# Nanobody substitutions against a Mortierellaceae thioredoxin domain

The surface this nanobody covered on a thioredoxin domain-containing protein from Mortierellaceae was largely nonpolar, made of helices, neighbouring strands and their connecting loops. CDR3 lay across helices and strands, while CDR1, CDR2 and part of the framework gathered around a target tryptophan.

Target sequence: MVRDIKSLTEFQTLIASGRKIVVHFQKSLAEPCLRFVPKFEAFSQDHEGIEFVAVDIELLPEVARGAGIEAIPTVMAYDGKRVVHWHVGGGVDDLQYLIERFD

Starting nanobody: QVQLQESGGGLVQAGSSLRLACAATGSIISDFDFGWYRQAPGKQRGMVAIIYVSGSTNYADSVKGRFTISRDNAKNTVYLQMNSLKPEDTATYYCHALDQDVSSPGLLGGMYWGQGTQVTVSS

Backbone model:
């Protein structure tokens, strides 16, 4: 299940938690994100130990700016209060590679 | 605050070489992952090459064997050596840095981008 982030405070609290988190930075109506969203949701259901979240960069521009997002889709992986991996662009193979980088 | 400045782009003939440089200021870059990304008009920005803090590298399939990413920590500079250039390599090339520590500027993990340098390869 992918959690939709609703505020900067919610996002900051989540990444400070120390959990394994995968974030999809998106624009919900952009074609590359529309193609990726169902793949991301399906992927989330197979990886229970990881928190999967979405950030709409138009609704939360301050989160996008703080993370330095200039291209969509972008996926970032947080583990232990660190960004451990990322991918600019959408793809299941790239997402699998990113998940495999968690230690 | 980290600032990235690309240089070395230009117009070249197919088969030529170029070397891009990305000079970083405002922080010590030895703790950052760096990458080169490119974007042609109407296309998504895509990964070209990444050099991780560990020193390991990753390349897009379309550039393997032709491009080499390297880092000179003493100069706070990352390079992309581009050999055997093809018209398909024509794009704006962006330097990218990632500060993995979420307590850095931005508090969310710091992706930093340069303004881009144009590479145009004519046939």
């Amino acid at each position: 299940m992918v959690r939709d982030i609703k505020s900067l405070t919610e996002f900051q609290t989540l990444i400070a938690s120390g959990r394994k988190i995968v974030v999809h930075f998106q624009k919900s109506l952009a074609e590359p994100c529309l193609r990726f969203v169902p793949k991301f949701e399906a992927f989330s259901q197979d990886h229970e130990g990881i928190e999967f979240v979405a950030v709409d960069i138009e609704l939360l521009p301050e989160v996008a700016r703080g993370a330095g997002i200039e291209a969509i889709p972008t996926v970032m992986a947080y583990d232990g209060k660190r960004v451990v991996h990322w991918h600019v662009g959408g793809g299941v193979d790239d997402l699998q590679y990113l998940i495999e980088r968690f230690d | 605050q980290v600032q990235l400045q690309e240089s070395g782009g230009g117009l070249v003939q197919a088969g030529s070489s170029l070397r891009l440089a990305c000079a970083a200021t405002g922080s010590i870059i030895s703790d950052f992952d760096f990458g080169w990304y490119r974007q042609a008009p109407g296309k998504q920005r895509g990964m070209v090459a990444i050099i991780y803090v560990s020193g390991s590298t990753n390349y897009a399939d379309s550039v393997k064997g032709r491009f080499t990413i390297s880092r000179d920590n003493a100069k706070n500079t990352v390079y992309l050596q581009m050999n055997s250039l093809k018209p398909e390599d024509t794009a704006t090339y962006y330097c990218h840095a990632l500060d993995q520590d979420v307590s850095s500027p931005g508090l969310l993990g710091g992706m930093y981008w340069g303004q881009g340098t144009q590479v145009t390869v004519s046939s």

All structures were modelled, and every binding outcome was predicted from those models rather than measured. Numbering runs sequentially along each chain, not by an antibody scheme. Each variant changed one nanobody residue in the working design, meaning the best sequence up to that point.

## 1. Position 98 in CDR3

With tyrosine in place of Leu98, predicted affinity fell. The leucine had rested against target Val83 and Trp86, and the variant could not be placed reliably. A rigid ring with a polar tip may have suited that nonpolar spot poorly.

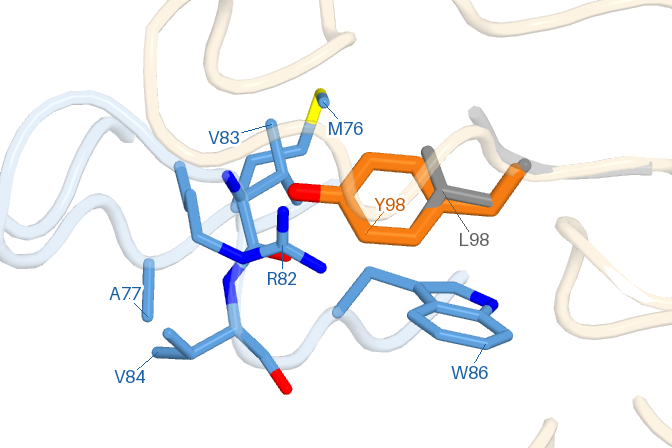
Tyrosine (orange) in place of Leu98 (gray), overlaid on the earlier pose, with target Met76, Val83 and Trp86 in blue. These views use one predicted model apiece and draw its polar contacts as dashes; the discussion ignores those that don't recur across predictions.

## 2. Position 58 in CDR2

Carrying tryptophan in place of Asn58, the modelled complex appeared less stable than the working design's. The asparagine had no consistent target partner and the variant's placement was uncertain, so contacts did not explain the decline.

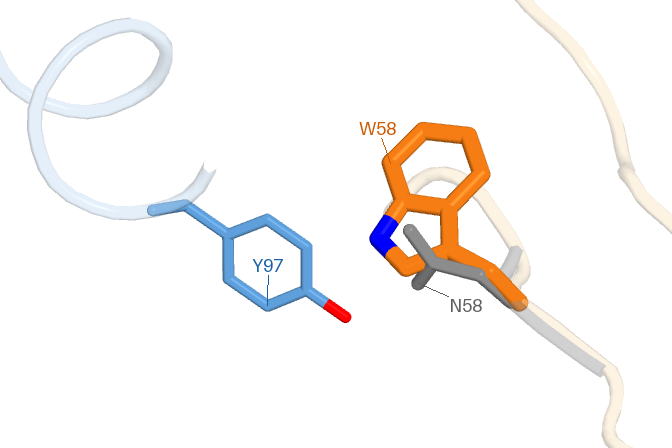
Tryptophan in place of Asn58, overlaid on the earlier pose, with target Tyr97.

## 3. Position 98 in CDR3

Versus the working design, glycine in place of Leu98 was predicted to bind worse. No dependable binding mode emerged. Glycine offered no side chain to cover target Val83 and Trp86, which probably cost hydrophobic burial.

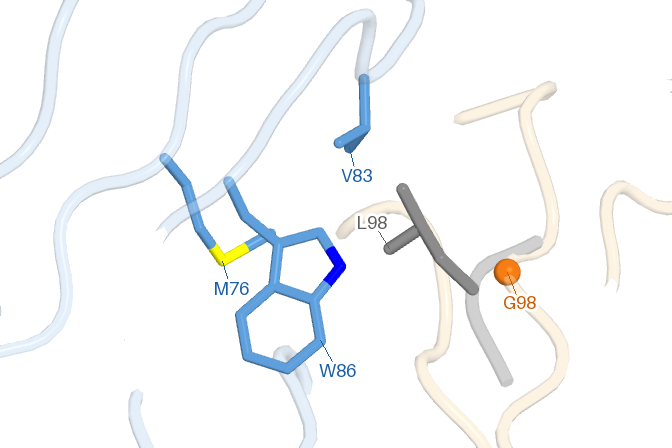
Glycine in place of Leu98, with target Met76, Val83 and Trp86.

## 4. Position 108 in CDR3

With phenylalanine in place of Leu108, predicted binding far surpassed that of the working design. The leucine had sat among target Phe11, Ile15, Val63, Gly66 and Ala67, all in helices, with its backbone hydrogen-bonded to Tyr78. Phenylalanine kept these contacts except Ile15 and added Leu8 and Gln12. Its shape probably matched this mostly hydrophobic patch more closely, and it entered the working design.

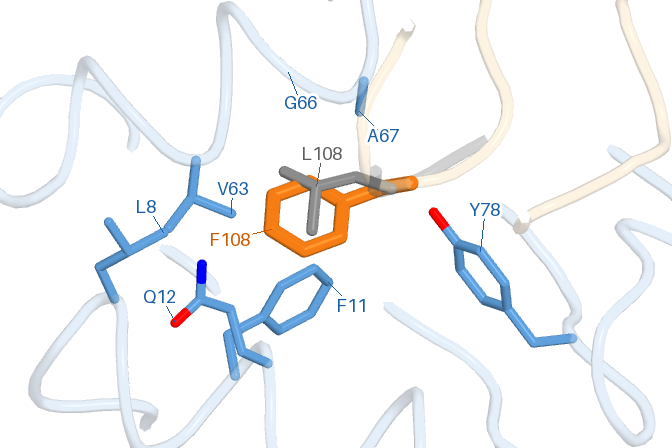
Phenylalanine in place of Leu108, with target Leu8, Phe11, Gln12, Val63 and Ala67.

## 5. Position 102 in CDR3

For glycine in place of Val102, the predicted call was far worse. The valine had leaned on target Tyr78 and Lys81 and formed a main-chain hydrogen bond with Lys81. The variant had no trustworthy placement, perhaps because glycine removed that packing and loosened the loop.

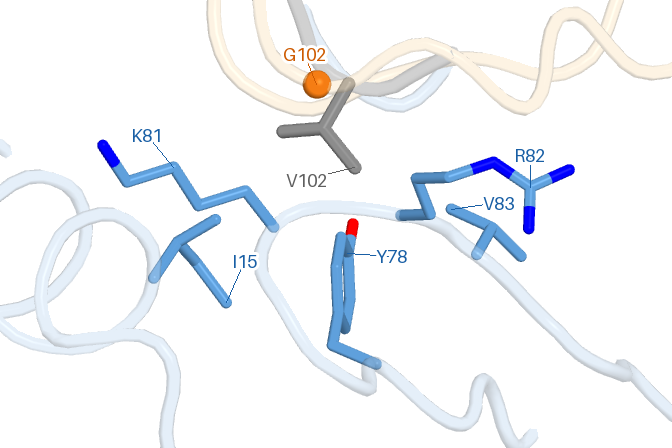
Glycine in place of Val102, with target Ile15, Tyr78 and Lys81.

## 6. Position 108 in CDR3

Glycine in place of Phe108 had a strongly unfavorable effect on computed binding. The model no longer settled on a clear arrangement. Deleting the ring presumably left the patch around target Phe11, Val63 and Ala67 unfilled.

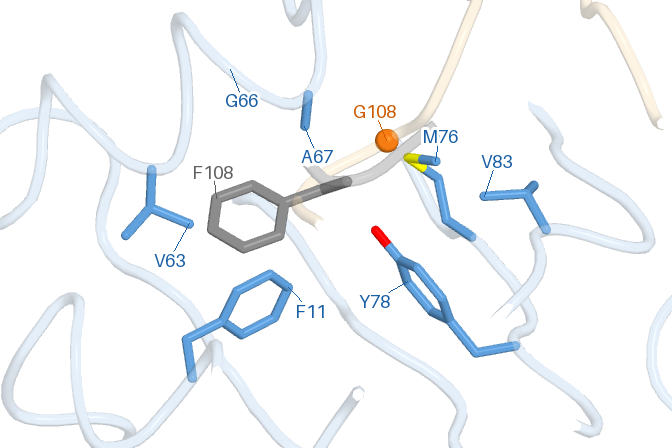
Glycine in place of Phe108, with target Phe11, Val63, Ala67 and Tyr78.

## 7. Position 102 in CDR3

Once serine stood in place of Val102, expected affinity was much lower. Docking was again uncertain. Serine could in principle make the same main-chain bond to target Lys81, so this result and the glycine one suggested that valine's branched, nonpolar side chain against Tyr78 mattered.

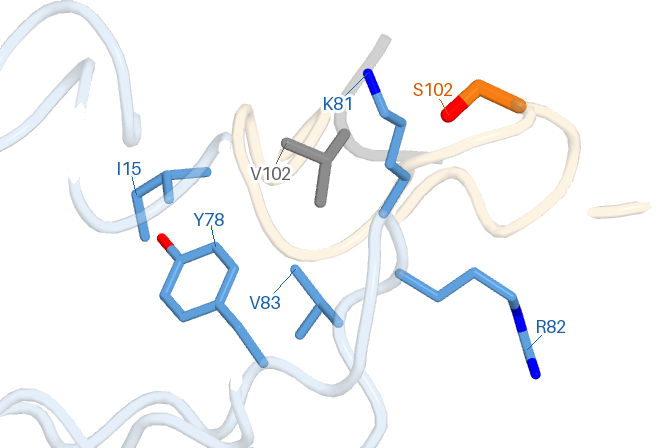
Serine in place of Val102, overlaid on the earlier pose, with target Tyr78 and Lys81.

## 8. Position 101 in CDR3

Carrying asparagine in place of Asp101, the modelled complex looked far less stable than the working design's. The aspartate had only grazed target Lys81, and the variant gave no reliable geometry. Losing a negative charge near that lysine may have contributed, but so light a contact did not account for the size of the drop.

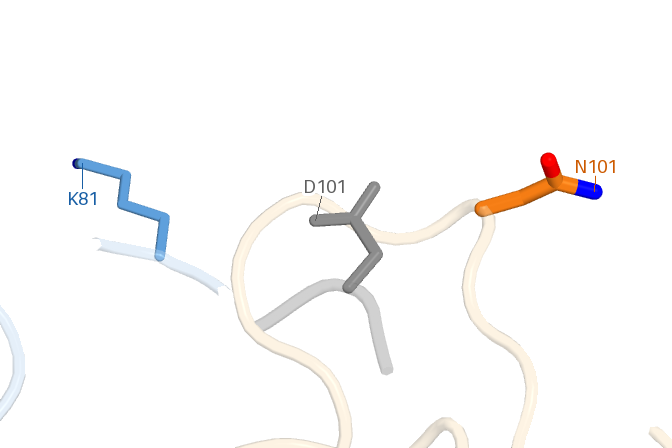
Asparagine in place of Asp101, overlaid on the earlier pose, with target Lys81.

## 9. Position 106 in CDR3

Against the working design, serine in place of Gly106 was predicted to bind much worse. The glycine had just brushed target Gly66, and the variant's position was unresolved. Glycine tolerates backbone angles that strain other residues, so the loop may have needed it to turn.

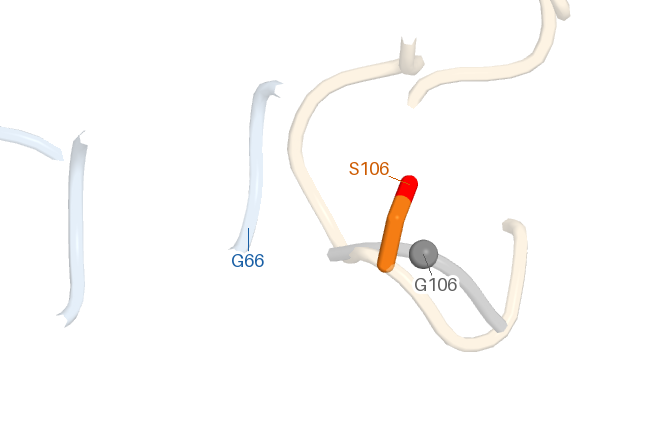
Serine in place of Gly106, with target Gly66.

## 10. Position 107 in CDR3

With isoleucine in place of Leu107, computed binding trailed far behind the working design's. The leucine had made only glancing contact with target Gly66, and the variant yielded no credible complex. Contacts offered little explanation, though branching nearer the backbone might have disturbed the loop.

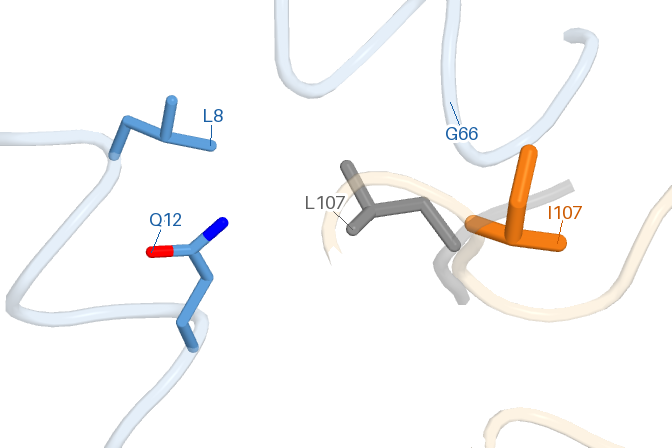
Isoleucine in place of Leu107, with target Leu8, Gln12 and Gly66.

## 11. Position 108 in CDR3

The prediction for histidine in place of Phe108 was far worse. The variant could not be docked with confidence. Histidine retained a flat ring, but its polar nitrogens were probably costly to bury beside target Phe11, Val63 and Ala67.

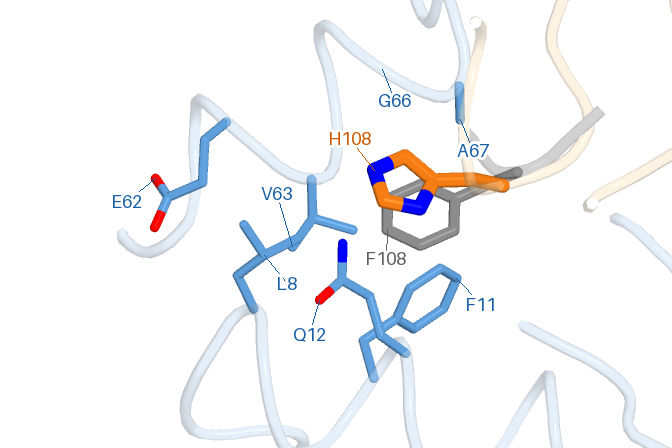
Histidine in place of Phe108, with target Leu8, Phe11, Val63 and Ala67.

## 12. Position 50 in CDR2

Alanine in place of Ile50 was strongly unfavorable for predicted binding. In the starting model, the isoleucine had helped surround target Trp86. The variant found no well-defined orientation; a lone methyl group may have left a gap beside the indole or given nearby nanobody residues less support.

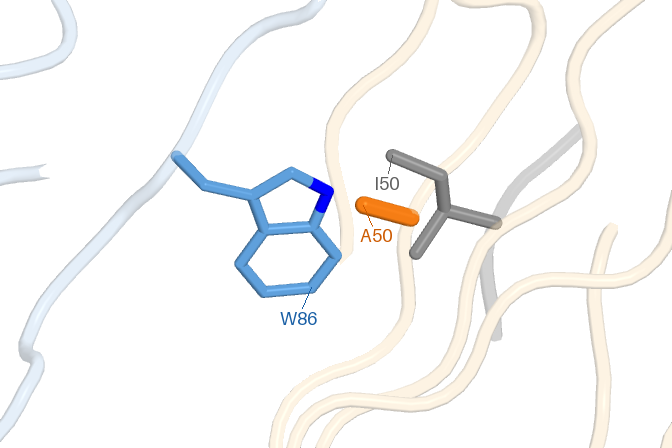
Alanine in place of Ile50, with target Trp86.

## 13. Position 100 in CDR3

Once methionine stood in place of Gln100, predicted affinity dropped sharply. The glutamine had hydrogen-bonded to target Arg82 and, through both side chain and main chain, to the backbone of Val83. The variant's placement was unreliable. Methionine has similar length but is a poor hydrogen-bonding partner, which probably left polar groups on this strand unsatisfied.

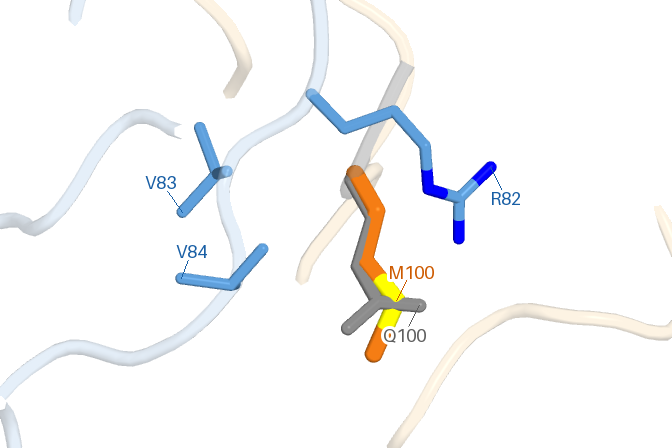
Methionine in place of Gln100, with target Arg82, Val83 and Val84.

## 14. Position 109 in CDR3

Carrying arginine in place of Gly109, the computed complex appeared much less stable than the working design's. The glycine had lightly touched target Gly66 and Val83, and no convincing arrangement emerged for the variant. A long, charged side chain likely found no room there.

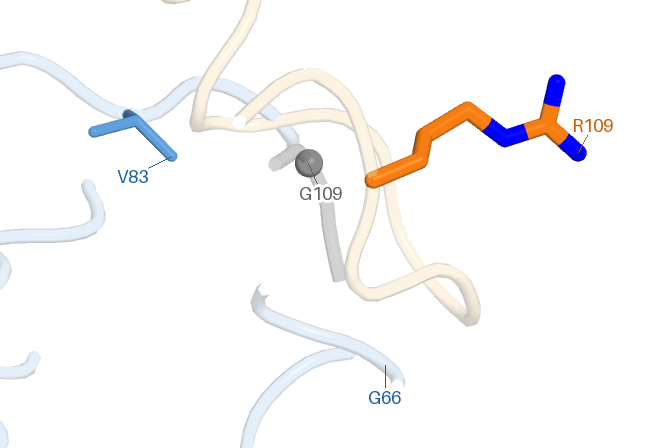
Arginine in place of Gly109, overlaid on the earlier pose, with target Gly66 and Val83.

## 15. Position 100 in CDR3

Compared with the working design, serine in place of Gln100 was predicted to bind better. Serine kept the hydrogen bond to target Arg82, along with the main-chain bond and packing at Val83, and gave up glutamine's side-chain bond to the Val83 backbone. A short polar group may have served this strand with less flexibility to lose on binding. Ser100 joined Phe108 in the working design.

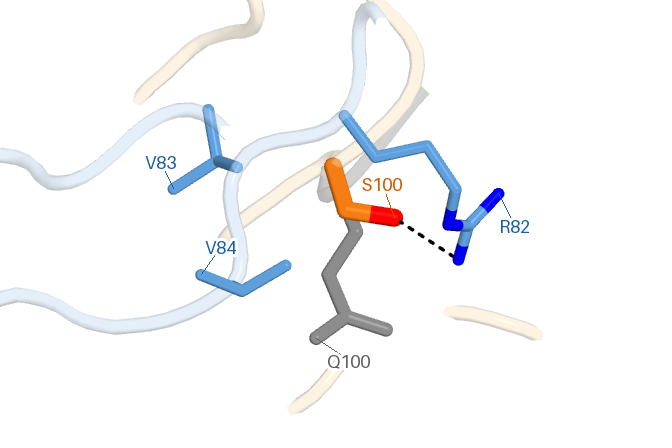
Serine in place of Gln100, with target Arg82, Val83 and Val84.

## 16. Position 100 in CDR3

With glycine in place of Ser100, modelled binding fell far short of the working design's. The main-chain bond to target Val83 survived, but the Arg82 hydrogen bond and the packing against Val83 disappeared. A new backbone bond between nanobody Phe108 and target Gly66 did not compensate. Serine's advantage therefore seemed to involve its hydroxyl as well as its small size.

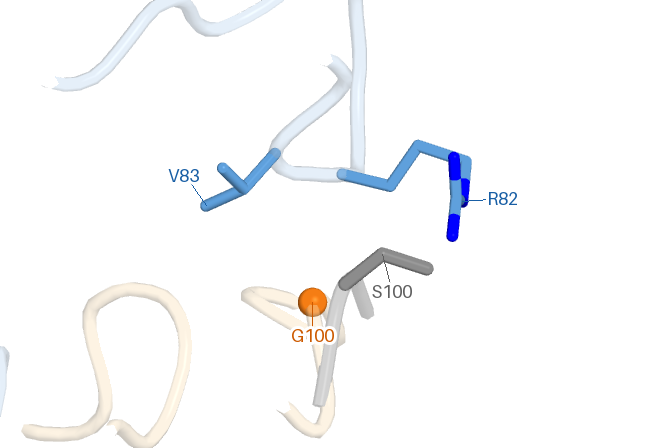
Glycine in place of Ser100, with target Arg82 and Val83.

## 17. Position 108 in CDR3

For isoleucine in place of Phe108, the predicted call was better. Isoleucine lost the ring's packing against target Leu8 and Tyr78, but held Phe11, Gln12, Ile15, Val63, Gly66 and Ala67, plus its backbone bond to Tyr78. Elsewhere, nanobody Ser103 gained packing and a main-chain bond with target Lys81, and the backbone of nanobody Gly106 bonded to target Gln12.

The compact side chain may have let the whole loop seat more closely. Since leucine is the same size, shape seemed to count for more than bulk. Ile108 was carried forward with Ser100.

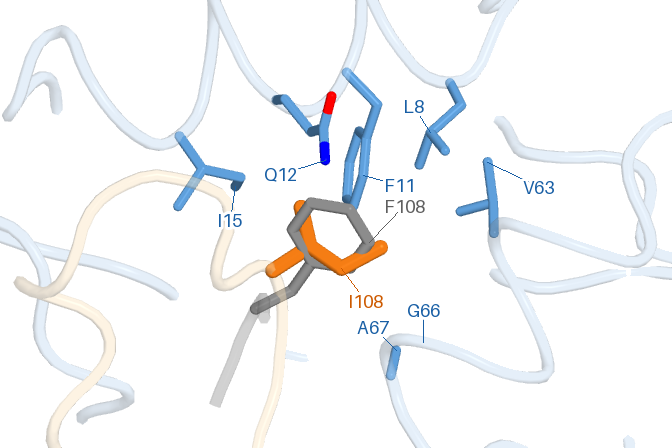
Isoleucine in place of Phe108, with target Phe11, Gln12, Ile15, Val63 and Ala67.

## 18. Position 98 in CDR3

Phenylalanine in place of Leu98 had an unfavorable effect on predicted binding. It kept leucine's contacts with target Val83 and Trp86 and added Met76, so the contacts alone did not explain the loss. As tyrosine had also done worse, the site probably accommodated leucine's shape more easily than a ring.

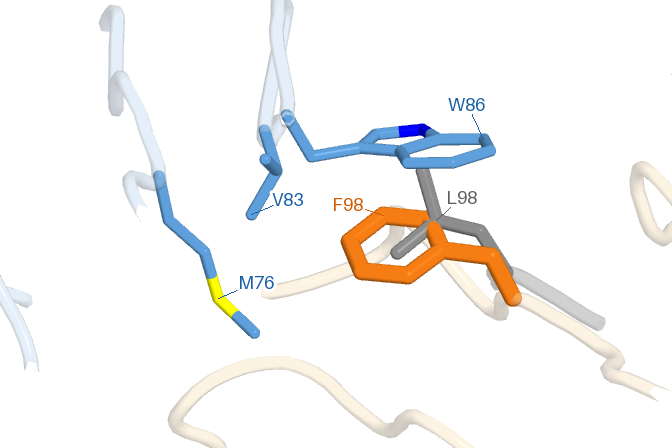
Phenylalanine in place of Leu98, with target Met76, Val83 and Trp86.

## 19. Position 109 in CDR3

With valine in place of Gly109, expected affinity was far lower. The glycine had skimmed target Gly66, Ala67, Met76 and Tyr78, whereas valine pressed against Met76, Tyr78 and Val83. Meanwhile, nanobody Ser103 lost its hold on target Lys81, and nanobody Ile108 lost target Gln12. The added bulk probably pushed the loop out of position.

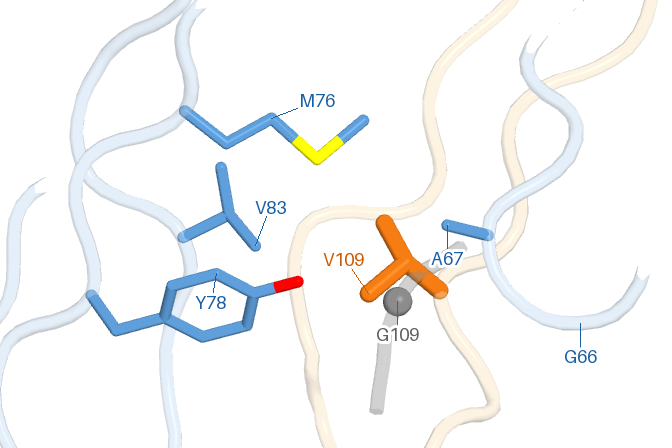
Valine in place of Gly109, with target Met76, Tyr78 and Val83.

## The final design and what the target favors

The best design came from variant 17, with serine in place of Gln100 and isoleucine in place of Leu108. It was predicted to bind far better than the start, with a confidently modelled interface.

Final nanobody: QVQLQESGGGLVQAGSSLRLACAATGSIISDFDFGWYRQAPGKQRGMVAIIYVSGSTNYADSVKGRFTISRDNAKNTVYLQMNSLKPEDTATYYCHALDSDVSSPGLIGGMYWGQGTQVTVSS

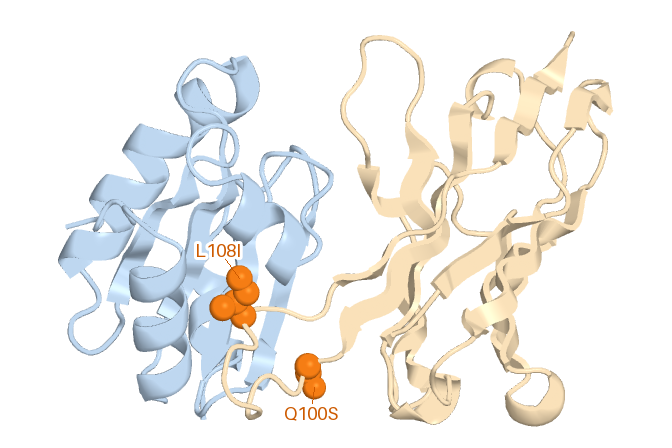
The final complex, with the target pale blue, the nanobody pale orange and the changed side chains as orange spheres.

The predictions favored a well-fitted hydrophobic side chain at nanobody position 108, facing target Phe11, Ile15, Val63 and Ala67. Isoleucine did best, followed by phenylalanine and then leucine, while glycine and histidine fared badly.

Along target Lys81 to Val83, they favored main-chain hydrogen bonds from nanobody residues 100, 102 and 103, with nonpolar valine at 102 and small, polar serine at 100, although serine's bond to Arg82 was absent from the final model. Against target Val83 and Trp86, leucine was preferred at 98. Nanobody Asp33, Tyr52, His96 and Met111 also met Trp86, and Tyr37 and Trp113 covered target Val88, but none of these was varied.

The changes to avoid, by these predictions, were rings or glycine at nanobody position 98, tryptophan at 58, alanine at 50 and added side chains at Gly106 or Gly109. Even conservative substitutions at Asp101 and Leu107 carried large predicted costs, suggesting that residues with little target contact helped hold CDR3 in the shape this surface accepted.